# Minibinder mutants against peptide deformylase

Target, peptide deformylase from Pseudomonadota: MAIRRILTIDNAPDLAILKQVSKPVAVVDDAVRALMDDMLDTMYDAPGIGLAAVQIGELQRVVVMDLGDGPAPEGSEPAAEGEVENEDTPRVPNPRFFVNPEVLWASDETFCYEEGCLSIPEYFDEVERPARVRVAYLDRAGARIEEEIEGLYAVCFQHELDHLNGVLFIDHLSRLRRDRAMSKVKKTMRLREDA

Starting minibinder: GNEPIGFRDEGFVRINFLYEDGEPEELIARAWLDKDDLSFEFLVFREGKYYRMRLSKDATEDQLIELFRKLAKAIGRTAKRVVYEYELPKM

Predicted complex (target, then binder):
């Protein structure tokens, strides 16, 4: 497992890659699963809740996600209100894997969520997306899954699917806001270099 | 302040400690609402250990800072200053 460099839009070669359409995966094999492991480690290290392969320079239609919605460890009790408890047993991770994801149906009802992206550091803005979507994908074993999703899960899924199509969340914004986002990211990255 | 903390369902909190002794430290907490939507749960990983915390979603900023001072004590330190920044999740 390796932590991979996340491409960012302030870097012109990175942006060019991020705007490409990723290619379908023919077979979910050990190489694809190894990519997924690198992506998951990279996502956790950043930290983030979702990552598309193109964000680490891999033009394959692969997404990983962990919304932090995993169950508490068996037999654990909640922390007492206002106290700190240390544990050797963390909350169970709930990683999700998506190969060749697609949206089959989308609701007319929308959900507005303030999105951020690992490839667009330090910028957040509201994006309006279908509130519920029916999706299809291959899981880590290569089995086809079809389900209806909503909430943060639906937002994250559509965000990562956009990445696979070369679309950034800022592309959903007005031109004025998109230009402001680009300027802010470039300023942020320059300040990090000079500091 | 007495203002509510105003966190959303899930996110990250950057906690910056200035300790009475030693170098400053930044810790990252993953934050989420519990199943009942009444309290935020926080999880911090530091030096091979996990630290869990819980606070009412209606808690004030002062109550959250006091919780983070307790985190410093649990780590074996005393915080001279605590500053935090809530960050929405990134995708």
């Amino acid at each position: 497992m390796a932590i991979r460099r996340i491409l960012t839009i302030d870097n012109a070669p990175d942006l060019a890659i991020l705007k490409q359409v990723s290619k379908p995966v023919a077979v979910v094999d050990d190489a694809v699963r190894a990519l997924m492991d690198d992506m998951l480690d990279t996502m956790y290290d950043a930290p983030g809740i979702g990552l598309a392969a193109v964000q680490i320079g891999e033009l394959q239609r692969v997404v990983v996600m962990d919304l932090g919605d995993g169950p508490a460890p068996e037999g654990s009790e909640p922390a007492a209100e206002g106290e700190v408890e240390n544990e050797d047993t963390p909350r169970v991770p709930n990683p999700r894997f998506f190969v060749n994801p697609e949206v089959l149906w989308a609701s007319d009802e929308t959900f507005c969520y303030e999105e951020g992206c690992l490839s667009i550091p330090e910028y957040f803005d509201e994006v309006e997306r279908p509130a519920r979507v029916r999706v299809a994908y291959l899981d880590r074993a290569g089995a086809r899954i079809e389900e209806e999703i909503e909430g943060l899960y639906a937002v994250c899924f559509q965000h990562e699917l956009d990445h696979l199509n070369g679309v950034l969340f800022i592309d959903h914004l007005s031109r004025l806001r998109r230009d402001r986002a680009m300027s802010k990211v470039k300023k942020t990255m320059r300040l990090r270099e000079d500091a | 302040g007495n203002e509510p903390i105003g966190f959303r369902d899930e996110g990250f909190v950057r906690i910056n400690f200035l300790y009475e002794d030693g170098e400053p430290e930044e810790l990252i907490a993953r934050a989420w609402l519990d199943k009942d939507d009444l309290s935020f749960e926080f999880l911090v990983f530091r030096e091979g250990k996990y630290y869990r915390m819980r606070l009412s979603k209606d808690a004030t900023e002062d109550q959250l800072i006091e919780l983070f001072r307790k985190l410093a004590k649990a780590i074996g330190r005393t915080a001279k200053r605590v500053v935090y920044e809530y960050e929405l999740p990134k995708m």

All structures and binding outcomes here are computed predictions, and none has been measured experimentally.

## 1. Positions 43, 51 and 62

This mutant has tryptophan in place of Leu43, phenylalanine in place of Tyr51 and glutamate in place of Asp62. Honestly, it looks like a predicted improvement on the starting design and becomes the parent, the best design so far.

On binder strand 3, Leu43 only grazes target Arg91, whereas the broad tryptophan ring lies against target Pro73, Glu87, Thr89, Pro90 and Arg91. Phe51 keeps tyrosine's contacts with target Val84 and Asn86, and position 62 stays clear of the target. Trp43 is the likeliest contributor, though it is not tested alone.

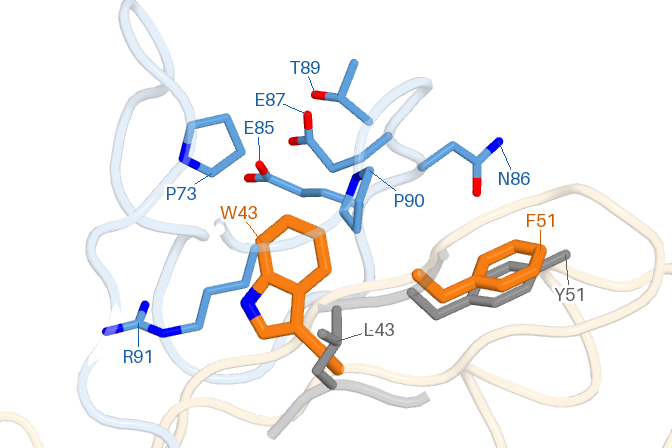
Trp43 and Phe51 near target Pro73, Asn86, Glu87, Pro90 and Arg91, with old side chains gray, new ones orange and target residues blue. Each close-up shows one of several predicted models, with close polar atoms joined by dashes; the text counts only contacts that most of the models share.

## 2. Position 12

For methionine in place of Phe12, the model predicts impaired binding relative to the parent. The strand 1 phenylalanine covers target Pro47, Gly48 and Ile49, while methionine reaches only Pro47. A flat ring seems to suit this nonpolar loop better than a flexible chain.

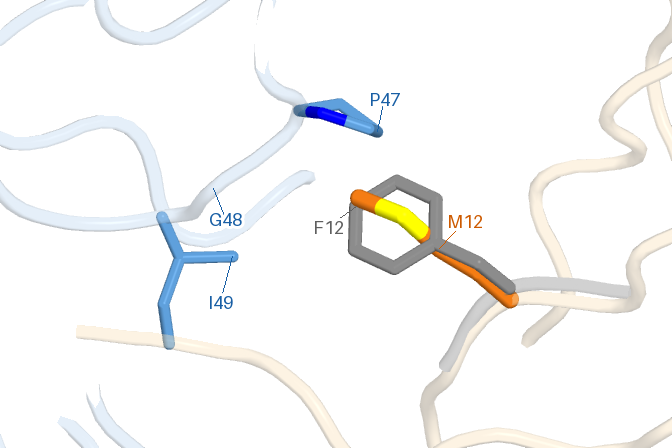
Methionine in place of Phe12, beside target Pro47, Gly48 and Ile49.

## 3. Positions 41, 67 and 90

With glycine in place of Glu41, phenylalanine in place of Leu67 and glutamate in place of Lys90, affinity is estimated to be far lower than the parent's. No reliable bound arrangement emerges.

In the parent, Glu41 forms a salt bridge with target Arg91, Leu67 rests on target Gly82 and Glu83, and Lys90 pairs with target Glu122. Removing one charge and reversing another could hurt, but this mutant cannot separate the three effects.

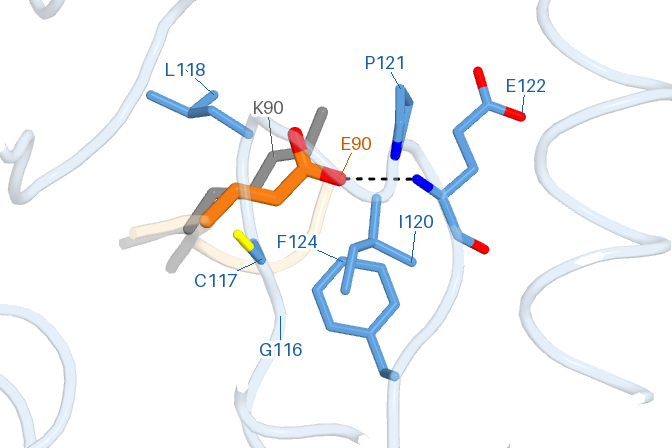
Glutamate in place of Lys90, near target Leu118, Glu122 and Phe124.

## 4. Position 67

Phenylalanine in place of Leu67, evaluated alone, badly hurts predicted binding. Again the binder finds no dependable placement, so this replacement would suffice to explain the previous result. The space between binder helix 1 and target Gly82 and Glu83 may be too tight for a rigid ring.

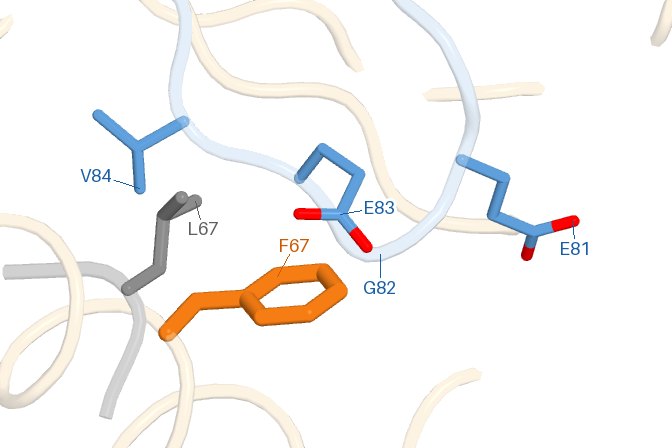
Phenylalanine in place of Leu67, beside target Glu81 through Val84.

## 5. Positions 10, 34 and 43

The mutant with asparagine in place of Glu10, asparagine in place of Asp34 and leucine in place of Trp43 honestly looks like a step backward in the prediction.

Asn10 gains a hydrogen bond to the backbone of target Leu67 and packs against target Leu152, while position 34 remains out of contact. Leu43 trades tryptophan's wide footprint for a glancing touch on target Pro90. That loss plausibly outweighs the gains, although the asparagines may also contribute.

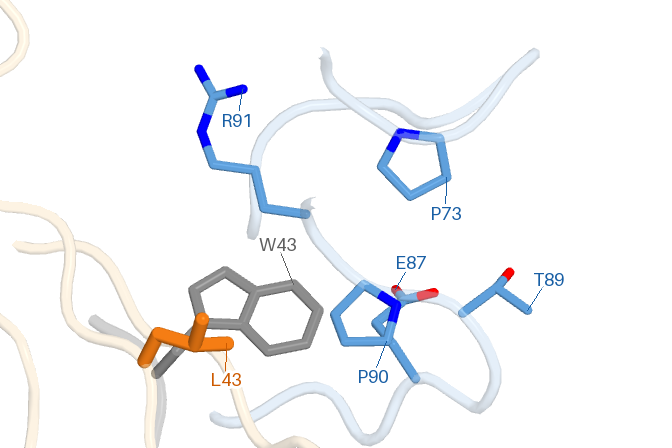
Leucine in place of Trp43, near target Pro73, Glu87, Thr89, Pro90 and Arg91.

## 6. Positions 32, 67 and 71

The model output for asparagine in place of Trp32, histidine in place of Leu67 and tyrosine in place of Leu71 is severely impaired binding.

Asn32 loses tryptophan's packing on target Gly68 and Arg91 and its hydrogen bond to the Gly68 backbone. On helix 1, His67 only brushes target Gly82, Tyr71 still meets target Val84, and binder Lys70 loses its salt bridge to target Glu83. Both the strand and the helix seem disturbed, and no single replacement can be blamed.

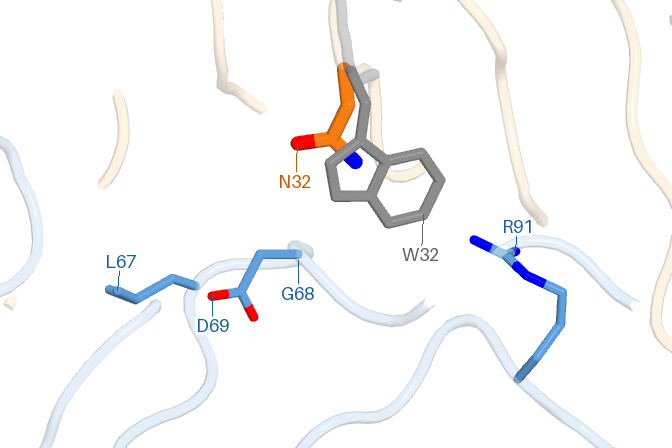
Asparagine in place of Trp32, near target Leu67, Gly68, Asp69 and Arg91.

## 7. Position 55

With alanine in place of Leu55, estimated affinity falls far below the parent's. This strand 4 leucine hardly reaches target Glu81 and Gly82, and alanine still grazes Glu81, so the contacts do not explain the drop. Leucine may instead support the binder's own fold.

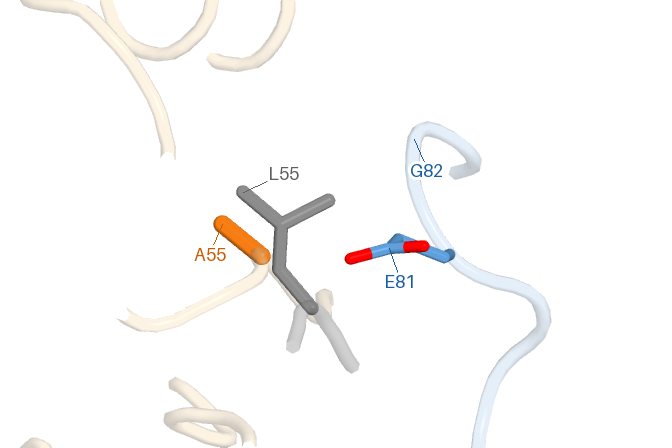
Alanine in place of Leu55, near target Glu81 and Gly82.

## 8. Position 50

Evaluated next, tryptophan in place of Tyr50 hurts predicted binding. Both residues make a backbone hydrogen bond from strand 4 to target Glu87 and pack against target Glu87 and Pro90. The larger ring adds no new partner, and the contacts leave its cost unexplained.

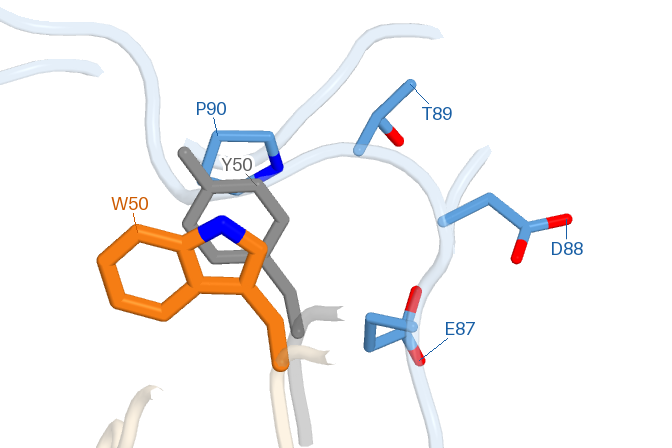
Tryptophan in place of Tyr50, beside target Glu87 through Pro90.

## 9. Position 71

Honestly, tryptophan in place of Leu71 looks like a large step backward for predicted binding. Leucine on helix 1 makes a nonpolar contact with target Val84, whereas the mutant has no trustworthy docked structure. Tryptophan probably crowds the space that receives this valine.

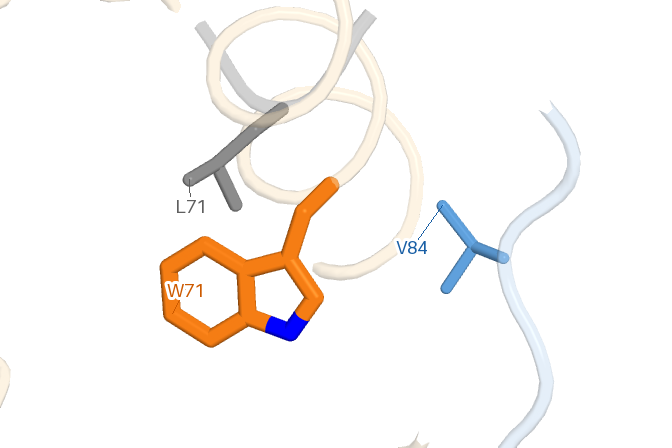
Tryptophan in place of Leu71, near target Val84.

## 10. Position 12

For valine in place of Phe12, the model reports impaired binding. The short side chain gives up target Gly48 and Ile49 and scarcely reaches Pro47. As with methionine, binder Arg54 also loses contact with target Pro78. Nonpolar character alone appears insufficient here without the ring's reach.

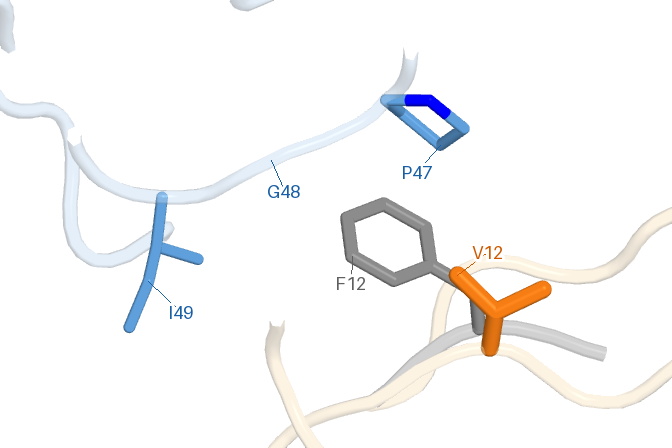
Valine in place of Phe12, beside target Pro47, Gly48 and Ile49.

## 11. Position 53

With alanine in place of Met53, affinity is estimated to be lower than the parent's. Both residues touch target Val84 from strand 4, but the surroundings shift: binder Leu67 gains contact with that valine and binder Ala74 loses it. The longer methionine probably fills this pocket more snugly.

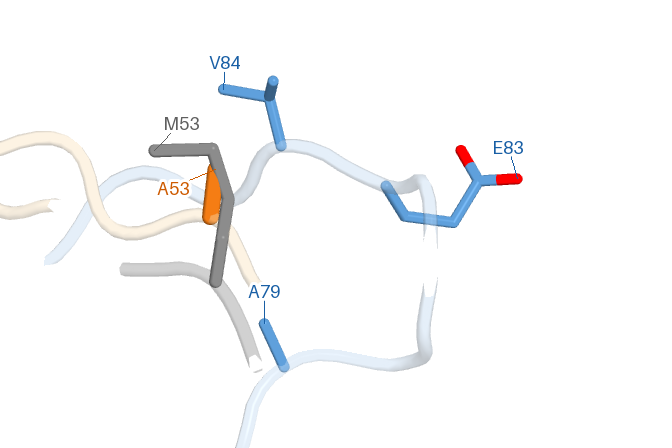
Alanine in place of Met53, near target Ala79, Glu83 and Val84.

## 12. Position 45

On evaluation, glutamate in place of Phe45 helps predicted binding, and this mutant becomes the parent. Neither residue makes lasting contact with the target from strand 3, so any effect is presumably indirect.

Binder Tyr50 gains packing on target Asp88, and binder Arg52 gains a hydrogen bond to target Ser76. However, binder Phe12 loses target Gly48 and binder Trp32 loses target Gly68, leaving no clear explanation.

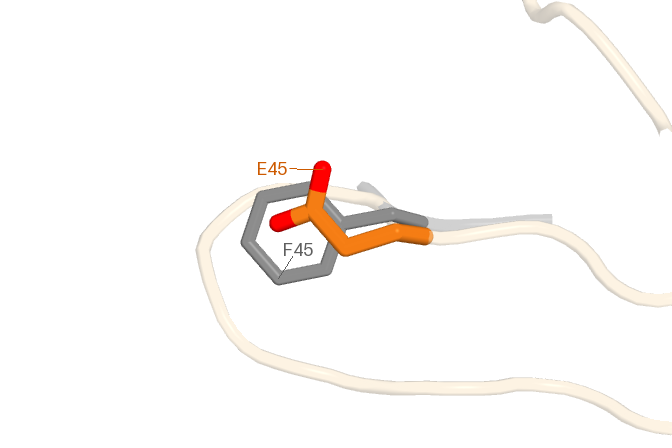
Glutamate in place of Phe45, with no target residue close enough to draw.

## 13. Positions 8, 43 and 90

Glycine in place of Arg8, tyrosine in place of Trp43 and arginine in place of Lys90 together look, honestly, like a major predicted setback.

Gly8 cannot form arginine's salt bridge to target Glu114, and Tyr43 keeps none of tryptophan's target contacts. Arg90 retains the backbone bond to target Ile49 and the packing on target Leu118 and Phe124, but loses the salt bridge to target Glu122. The losses span separate patches, and their individual costs are unknown.

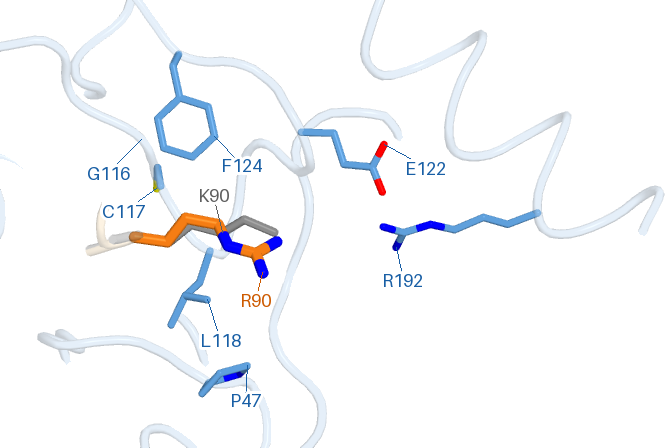
Arginine in place of Lys90, near target Leu118, Glu122 and Phe124.

## 14. Position 88

The model output for proline in place of Leu88 is essentially unaltered binding, so the parent stays. Both loop residues rest against target Glu114 and Phe124. Binder Arg8 switches its salt bridge from target Glu114 to Glu126, and binder Lys90 loses its pairing with target Glu122. This loop apparently tolerates proline's rigidity.

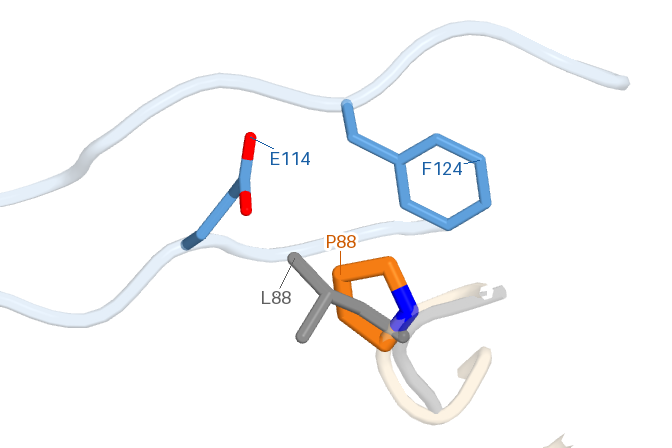
Proline in place of Leu88, beside target Glu114 and Phe124.

## 15. Position 55

With arginine in place of Leu55, estimated affinity is far below the parent's. Like leucine, arginine only skims target Glu81 and Gly82, and it forms no salt bridge. Elsewhere, binder Trp32 and Trp43 lose packing, and binder Arg30 approaches the like-charged target Arg91. Taken with the alanine result, this suggests that leucine's nonpolar bulk keeps the binding face in shape.

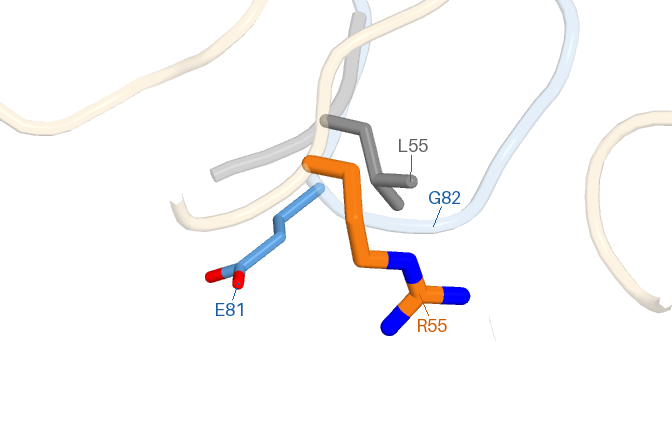
Arginine in place of Leu55, near target Glu81 and Gly82.

## 16. Position 32

When evaluated, tyrosine in place of Trp32 helps predicted binding and gives a new parent. On strand 2, the parent's tryptophan packs only against target Arg91, while tyrosine also meets target Gly68. The smaller ring may fit better between them. Binder Arg52 gains a salt bridge with target Glu87, while the one between binder Lys90 and target Glu122 disappears and so seems dispensable.

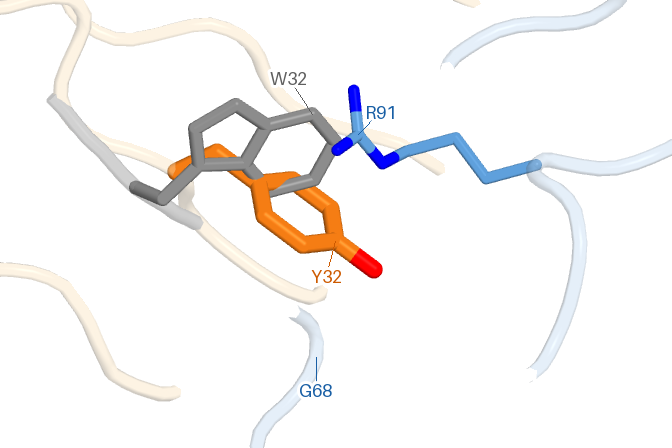
Tyrosine in place of Trp32, beside target Gly68 and Arg91.

## 17. Position 71

Honestly, isoleucine in place of Leu71 looks like a large step backward in the model. Leucine's packing on target Val84 dwindles to a slight touch. Isoleucine is the same size but branches nearer the backbone, which is also less favorable in a helix. Together with the tryptophan result, this points to a need for leucine's particular shape.

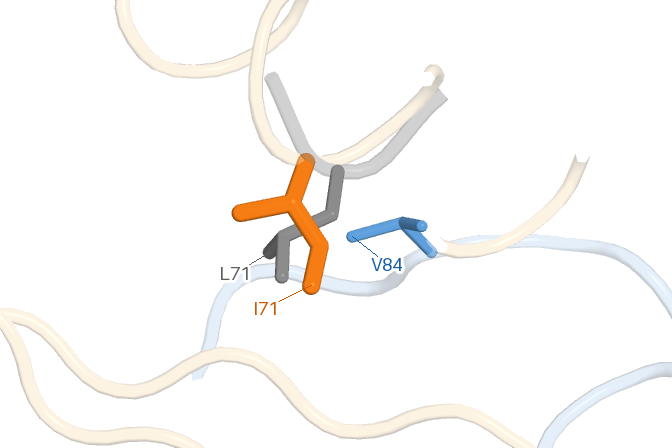
Isoleucine in place of Leu71, near target Val84.

## 18. Position 32

For phenylalanine in place of Tyr32, the model predicts roughly unaltered binding, and the parent is kept. Both rings pack against target Gly68 and Arg91, suggesting that the hydroxyl contributes little.

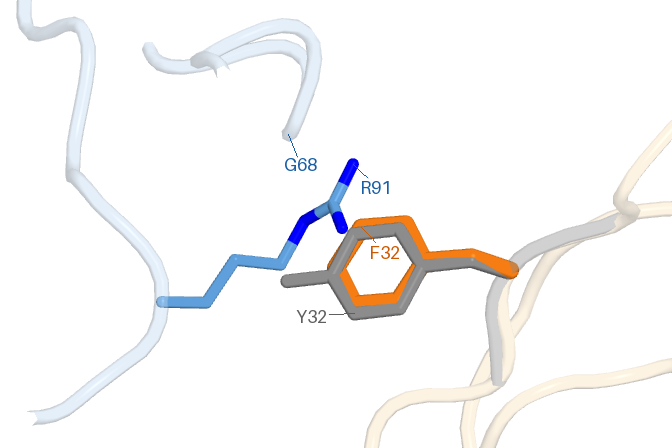
Phenylalanine in place of Tyr32, beside target Gly68 and Arg91.

## The resulting design

The overall best is mutant 16, which carries Tyr32, Trp43, Glu45, Phe51 and Glu62. It is predicted to bind far better than the starting design, with a confidently modelled interface.

Its sequence: GNEPIGFRDEGFVRINFLYEDGEPEELIARAYLDKDDLSFEFWVEREGKYFRMRLSKDATEEQLIELFRKLAKAIGRTAKRVVYEYELPKM

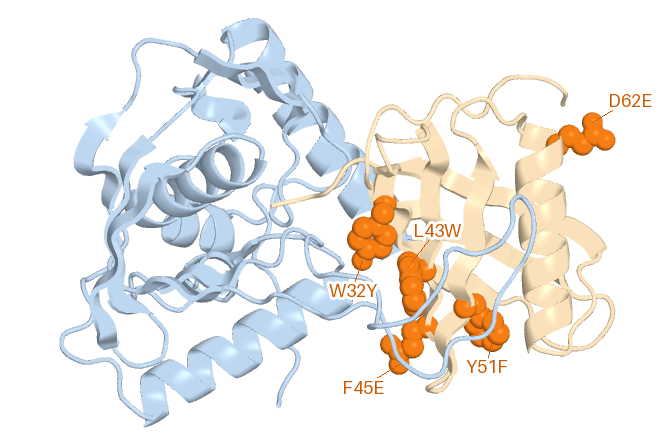
The whole final complex, with the target pale blue, the binder pale orange and side chains that differ from the start as orange spheres.

## What this target wants

The predictions favor a binder that grips the target's long acidic loop. Binder Tyr50, Arg52 and Arg54 pair their backbones with target Glu87, Glu85 and Gly82, while binder Arg52 and Lys70 offer positive charges to target Glu87 and Glu83. Binder Phe51, Met53 and Leu71 surround target Val84. Leucine is preferred at binder positions 55, 67 and 71, where every tested change comes with a steep predicted loss.

Aromatic size should match each site. On the binder, the model favors phenylalanine at 12 over target Pro47 and Ile49, tyrosine or phenylalanine at 32 against target Gly68 and Arg91, and tyrosine at 50. Tryptophan appears best at 43, though that evidence comes only from combined replacements. Glutamate at 45 is favored without touching the target.

The binder's tail supplies another anchor. Lys90 bonds to the backbone of target Ile49, and Met91, never varied, nestles among target Ile49, Tyr113, Val155, Cys156 and His159. Binder position 88 accepts leucine or proline.

The predictions argue against bulky rings at binder positions 67 and 71, isoleucine at 71, trimming Phe12 or Met53, and treating a residue such as Leu55 as expendable because it has little contact with the target.